# Tuning a helical minibinder against a DUF3126 protein

The target, a DUF3126 domain-containing protein from Hyphomicrobiales: MTSEELTKLTRFFQRTFENTSLAVKPRPRIADSAELYAGEEFLGIVTRIEDEGEVSYDLSMSILDFDLEED

The starting 78-residue minibinder: SDALIVEIQSRRLKQHMERLYKKSGVKNQKVLEDFLEELEKIVEKHLAGGAKGIAKDLKELHDKYKAKIAEEVAKQNQ

This is the structural model for those sequences.
């Protein structure tokens, strides 16, 4: 992914979830994959998909039992 | 894909273990040990499902923190 794509994805996540700590960061050795963070916390992976000339982005997250329970 | 899911879950479990240990240390030993028990159940689930790679990674995380807790508790008993 280009720096411009990462910036646009970051702005989309920040706007959509109303959270300015969200950032889409590059994965150095995987061109079509990026990481979503909230501050310093890794949340999931964003994958760039190209299908029939159309570009889209998938966010994959796992929500585990501990994520649903506070304290 | 299964590999993607494995990577995400492994990183999330590691982050959570690290946060619990840093936040409480061994002064809330039960919280740490309760999470280690959950981690062990997750290891067994992946072994039963044939995901030996993820099971090994999570087992190493489990063993690392179990040893850290035991060492710190031993220091407090000196």
């Amino acid at each position: 992914m280009t720096s411009e794509e990462l910036t646009k994805l970051t702005r989309f996540f920040q706007r959509t979830f109303e959270n300015t700590s969200l950032a889409v960061k590059p994965r150095p050795r995987i061109a079509d994959s990026a990481e979503l963070y909230a501050g310093e916390e890794f949340l999931g992976i964003v994958t760039r998909i190209e299908d029939e000339g159309e570009v889209s982005y998938d966010l994959s997250m796992s929500i585990l039992d501990f994520d649903l329970e506070e304290d | 894909s299964d590999a993607l899911i494995v990577e995400i879950q492994s990183r999330r479990l590691k982050q959570h273990m690290e946060r619990l240990y840093k936040k409480s240390g061994v002064k809330n030993q039960k919280v740490l040990e309760d999470f280690l028990e959950e981690l062990e159940k997750i290891v067994e689930k992946h072994l039963a499902g044939g995901a030996k790679g993820i099971a090994k990674d999570l087992k190493e995380l489990h063993d690392k923190y179990k040893a850290k807790i035991a060492e710190e508790v031993a220091k407090q008993n000196q």

The site combines a hydrophobic surface (target Phe42, Leu43, Ile45, Leu64 and Phe66) with charged residues (target Arg27, Glu35, Glu41 and Asp67). The starting binder meets it mainly through helix 1.

All structures here are computed models, and the binding outcomes are predicted from them rather than measured. Each step mutates the best design so far, called the template.

## Step 1: R11Y and L13I

R11Y with L13I is predicted to be neutral, so the template stays. Binder Tyr11 gives up arginine's salt bridge to target Glu35 but still hydrogen-bonds to Tyr37 and rests against Phe42. Binder Ile13 keeps leucine's contacts with target Leu64 and Phe66. The bridge seems dispensable in this setting.

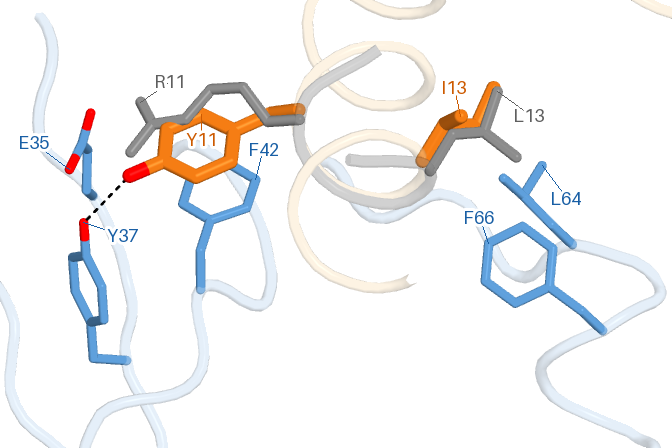
R11Y and L13I, with old side chains gray, new ones orange, and target Glu35, Tyr37, Phe42, Leu64 and Phe66 blue. Dashes in these pictures mark polar contacts in a single prediction; some don't hold up in repeat predictions, and the text doesn't count them.

## Step 2: I8M and R12D

I8M and R12D score far below the template. The binder cannot be placed reliably, so its new contacts are unknown. Binder Arg12 pairs with target Glu41 and Asp67, which would probably repel an aspartate, though the methionine may also contribute.

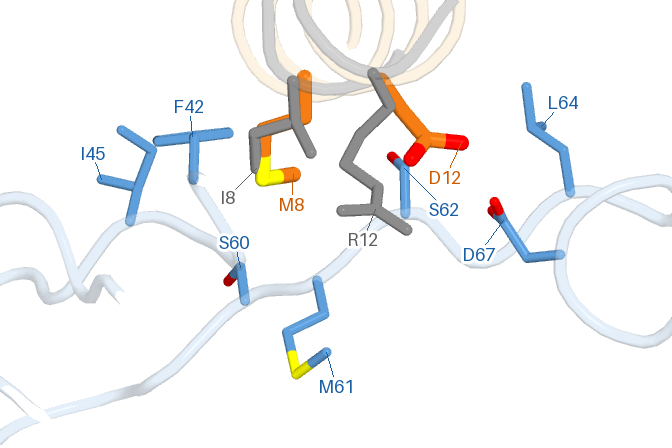
R12D and I8M near target Phe42, Ile45, Ser60, Ser62 and Asp67.

## Step 3: I8W and F35M

A large predicted loss follows I8W and F35M, with no dependable model of the complex. Binder Ile8 fits among target Phe42, Ile45, Ser60 and Ser62, where tryptophan may be too bulky. Replacing binder Phe35 on helix 2 could also disturb its contact with target Phe66.

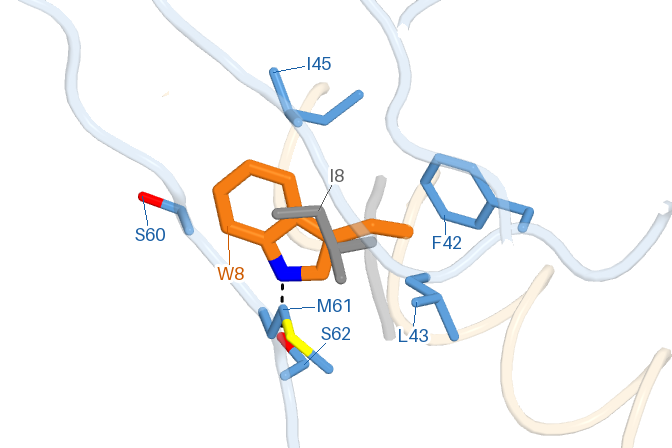
I8W among target Phe42, Ile45, Ser60 and Ser62.

## Step 4: E7V and L13M

E7V plus L13M scores about level with the template and is not kept. Binder Val7 cannot form glutamate's salt bridge to target Arg27, and binder Met13 retains target Phe66 but not Leu64. New contacts may compensate: binder Leu4 reaches target Ser60, and binder Lys59 pairs with target Asp65.

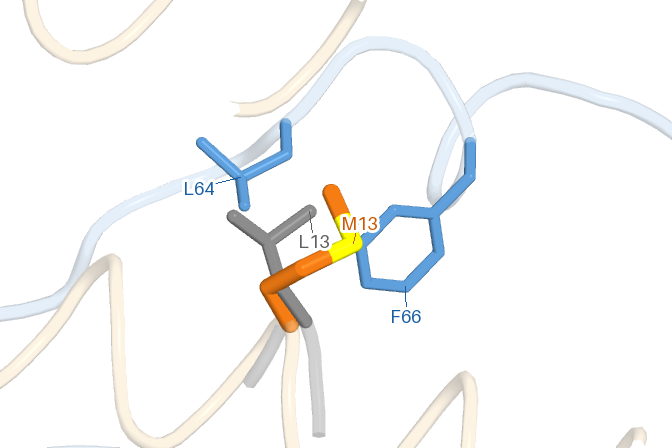
L13M beside target Leu64 and Phe66.

## Step 5: E7W and H16I

Together, E7W and H16I are predicted to be deleterious. They remove the binder's charge partner for target Arg27 and a ring that lies against target Phe66. The resulting placement is too uncertain to show which matters.

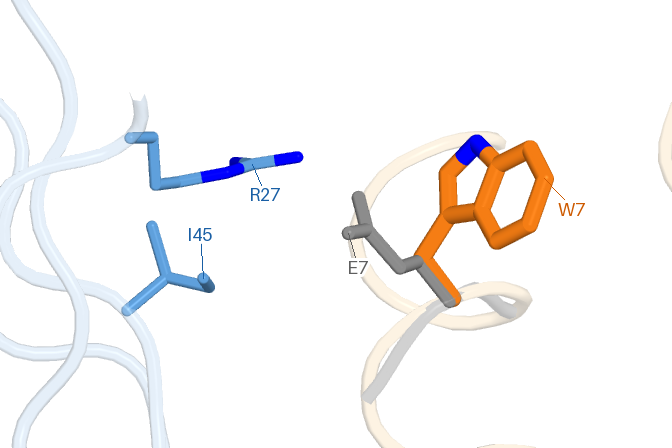
E7W near target Arg27 and Ile45.

## Step 6: H16E and Y21F

H16E and Y21F bring a predicted gain, and both enter the template. Binder Glu16 still touches target Phe66, while binder position 21 makes no lasting target contact before or after.

The new interactions are on binder helix 3, where Lys59 and Lys66 form salt bridges to target Asp65 and Glu69, and His62 meets target Phe66. This wider footprint plausibly outweighs binder Leu13 losing target Leu64, but neither mutation can be credited alone.

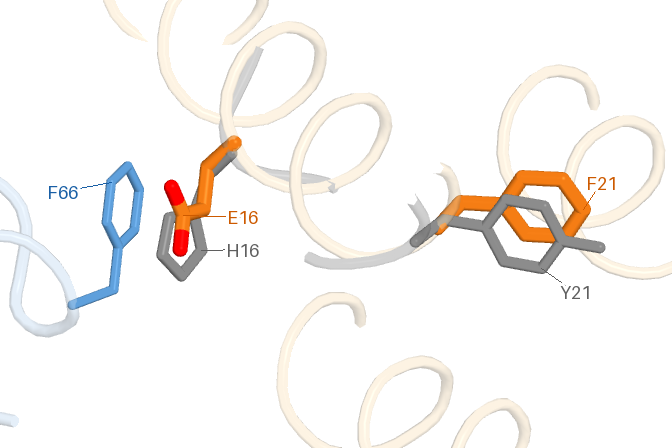
H16E and Y21F, with target Phe66.

## Step 7: R12V and K59Y

R12V with K59Y is predicted to be strongly deleterious. Binder Val12 touches target Leu64 but loses arginine's salt bridges to Glu41 and Asp67 and its hydrogen bond to the Phe42 backbone. Binder Tyr59 trades the bridge to target Asp65 for packing and a backbone hydrogen bond, and binder Lys66 loses target Glu69. Poorer charge pairing is the likely cost.

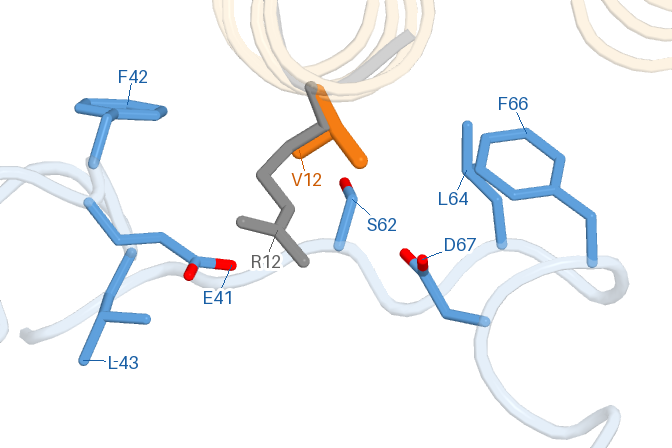
R12V near target Glu41, Phe42, Leu64 and Asp67.

## Step 8: E7N and R11P

The E7N, R11P variant scores far below the template. No trustworthy binding arrangement emerges. The mutations remove the partners of target Arg27 and Glu35, and proline, which lacks a backbone amide hydrogen, may also distort helix 1.

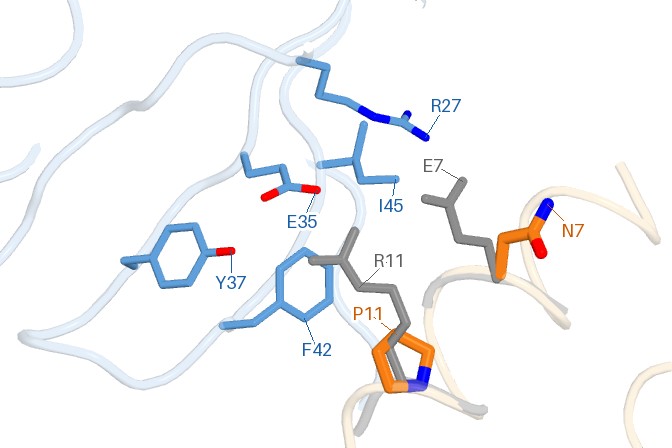
R11P and E7N near target Arg27, Glu35, Tyr37 and Phe42.

## Step 9: L4R and Q9E

L4R and Q9E give a predicted loss. Binder Arg4 leaves leucine's contact with target Ile45 and only grazes Thr47 and Ser60. Binder Glu9 stays against target Ser62 and Leu64 but loses glutamine's hydrogen bond to Ser62. Either change could be responsible.

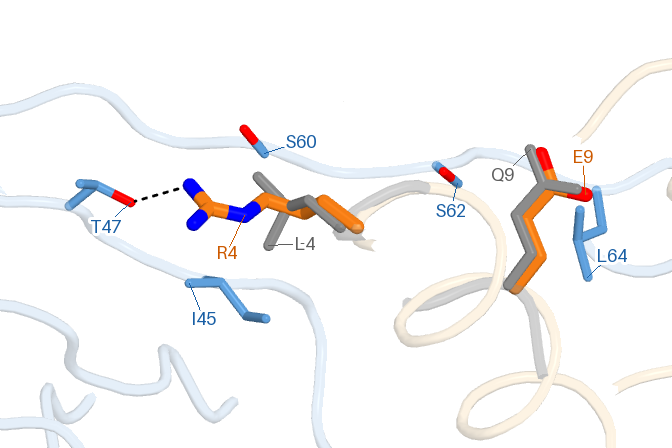
Q9E and L4R with target Ile45, Thr47, Ser60, Ser62 and Leu64.

## Step 10: E7P and R11M

For E7P with R11M, the predicted loss is large. Binder Pro7 has no persistent target contact, and binder Met11 keeps only the packing against target Phe42. The salt bridges to target Arg27 and Glu35 disappear together, perhaps compounded by proline straining the helix.

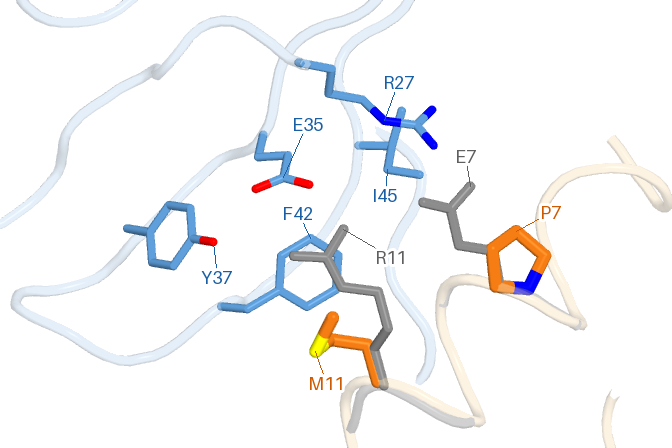
R11M and E7P beside target Arg27, Glu35 and Phe42.

## Step 11: R12I and E16L

R12I and E16L score far below the template. Binder Ile12 lies against target Phe42 and Leu64, and binder Leu16 against target Phe66, but arginine's polar network is gone, as are the helix 3 salt bridges. A new bridge from binder Arg19 to target Glu41 apparently cannot make up for them.

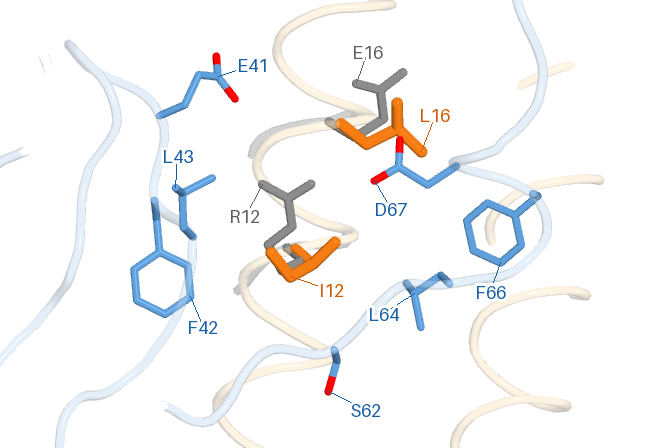
R12I and E16L near target Glu41, Phe42, Leu64, Phe66 and Asp67.

## Step 12: V6I and L58A

V6I with L58A is predicted to be beneficial, and both are carried forward. Neither binder position, on helices 1 and 3 respectively, consistently touches the target. Binder Lys59 adds packing against its partner, target Asp65. A subtle adjustment of the helices is possible, but the contacts do little to explain the gain.

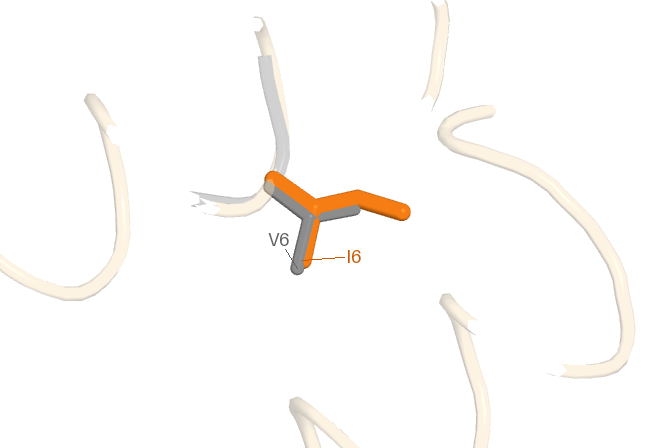
V6I, with no target residue close enough to draw.

## Step 13: L4F and E7M

A large predicted loss accompanies L4F and E7M. Binder Phe4 keeps target Ile45 but loses Ser60, while binder Met7 exchanges the target Arg27 bridge for contact with Phe42 and Ile45. Since step 4 tolerates losing that bridge, a poorer fit at position 4 is a reasonable suspect, although the template has since changed.

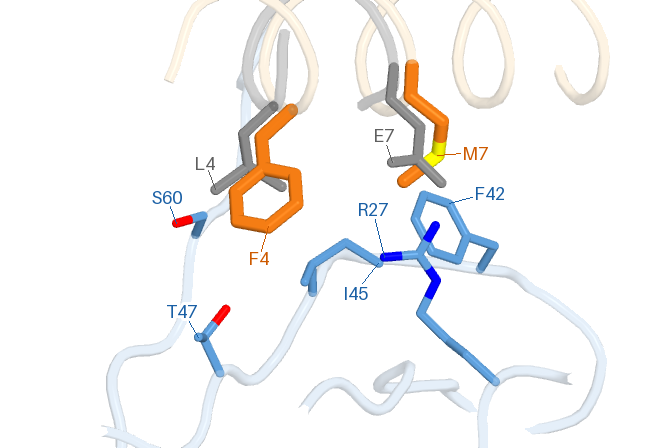
E7M and L4F near target Arg27, Phe42, Ile45 and Ser60.

## Step 14: L13F and H62Y

L13F and H62Y are predicted to be strongly deleterious. Binder Phe13 reaches both target Leu64 and Phe66, but binder Tyr62 only brushes Phe66. Binder Arg12 also loses its hydrogen bond and packing with target Phe42, and binder Gln9 loses target Leu64. The larger rings may be displacing useful neighbors.

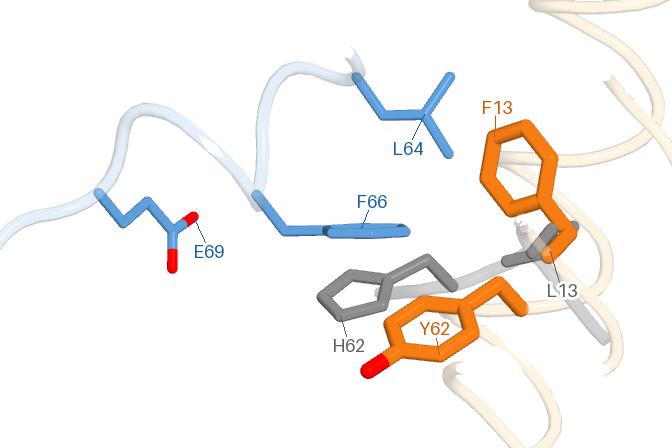
L13F and H62Y with target Leu64, Phe66 and Glu69.

## Step 15: E16D and H62Y

E16D plus H62Y scores far below the template. Both new side chains contact target Phe66, but the shorter binder Asp16 puts its negative charge near target Glu41 and Asp67. Repulsion may outweigh a new bridge from binder Arg19 to target Glu41. H62Y, shared with step 14, could also be responsible.

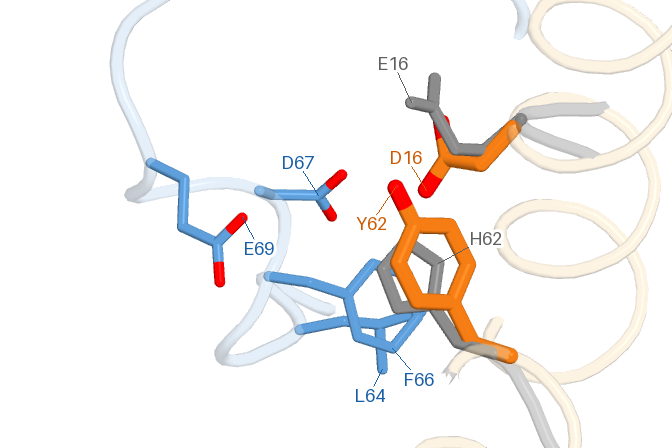
E16D and H62Y near target Phe66, Asp67 and Glu69.

## Step 16: L4M and E7A

L4M and E7A produce a large predicted loss. Binder Met4 only skims target Ile45, Thr47 and Ser60, and binder Ala7 offers nothing to target Arg27. This end of helix 1 appears to lose both its hydrophobic and its charged anchor.

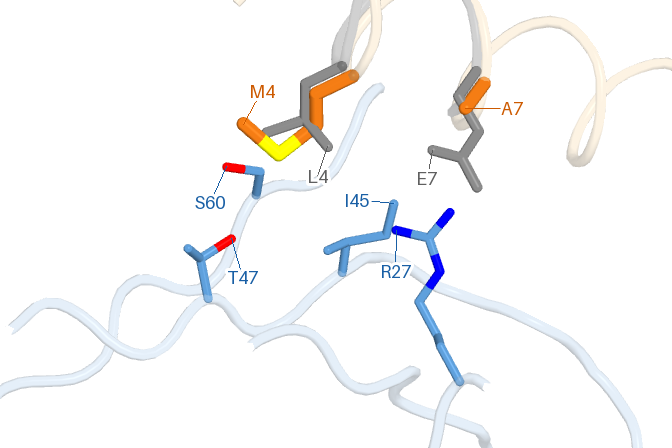
L4M and E7A beside target Arg27, Ile45, Thr47 and Ser60.

## Step 17: L13F and N28D

With L13F and N28D, the design scores far below the template. Binder Phe13 makes only marginal contact with target Leu64 and Phe66, and binder loop position 28 stays off the interface. Helix 3 loses its salt bridges and its contact with target Phe66. As in step 14, bulk at position 13 may unsettle the interface, though neither step isolates it.

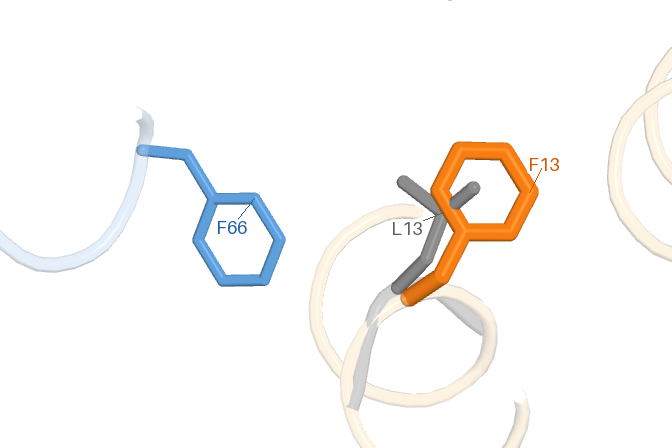
L13F beside target Phe66.

## Step 18: L4A and E7D

L4A with E7D is predicted to be strongly deleterious. Binder Asp7 preserves the salt bridge to target Arg27, whereas binder Ala4 no longer reaches target Ile45 or Ser60. That points to the missing leucine packing, without clearing the shorter acid.

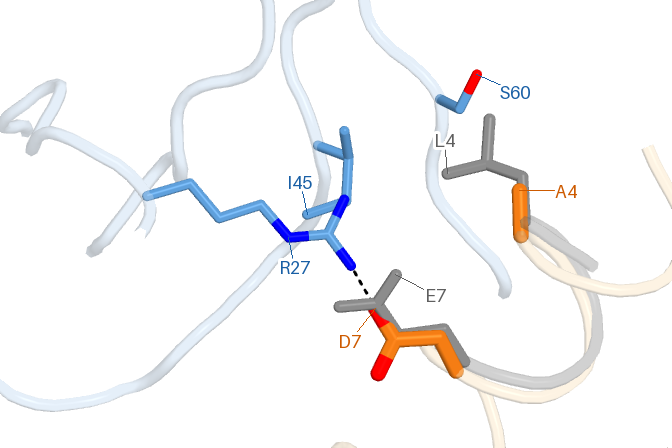
E7D and L4A near target Arg27, Ile45 and Ser60.

## Step 19: I8Q and Q9Y

I8Q and Q9Y bring a large predicted loss. Binder Gln8 gains a hydrogen bond to target Ser60 but loses contact with Phe42 and Ser62, and binder Tyr9 drops the hydrogen bond to target Ser62. Binder Arg12 gains a bond to that serine's backbone while leaving target Leu43. The new hydrogen bonds seem a poor exchange for the original fit.

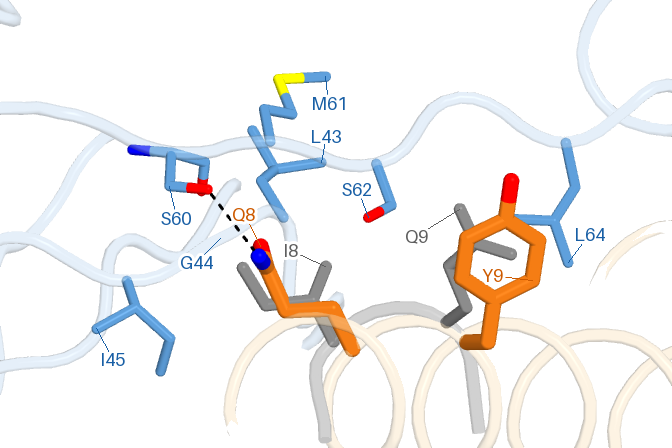
I8Q and Q9Y among target Leu43, Ile45, Ser60, Ser62 and Leu64.

## The final design and what the target favors

The best design is the step 12 template, which carries V6I, H16E, Y21F and L58A and scores far above the start, with a confidently predicted interface.

Its sequence: SDALIIEIQSRRLKQEMERLFKKSGVKNQKVLEDFLEELEKIVEKHLAGGAKGIAKDAKELHDKYKAKIAEEVAKQNQ

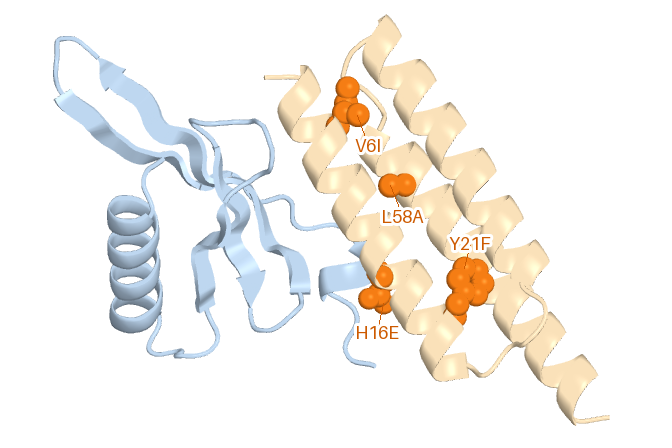
The final complex, with the target pale blue, the binder pale orange and the mutated side chains as orange spheres.

The predictions favor keeping the core of helix 1: aliphatic Leu4 and Ile8 against target Ile45 and Ser60, Gln9 hydrogen-bonded to target Ser62, and Arg12 linking target Glu41, Asp67 and the Phe42 backbone. Binder Gln15 also bonds to that backbone but is untested. Binder Glu7 and Arg11 pair with target Arg27 and Glu35, though valine at 7 and tyrosine at 11 each appear in a neutral variant.

Around target Phe66, the models prefer a medium-sized hydrophobic residue at binder position 13, alongside Glu16 and His62. They also favor binder Lys59 and Lys66 facing target Asp65 and Glu69. Both predicted gains include mutations outside the interface and coincide with added helix 3 contact.

The predictions argue against replacing binder Leu4, Ile8 or Arg12, putting proline in helix 1, adding larger rings at 13 or 62, or shortening Glu16 to aspartate. Because every mutation comes paired with another, these single-position preferences remain inferences.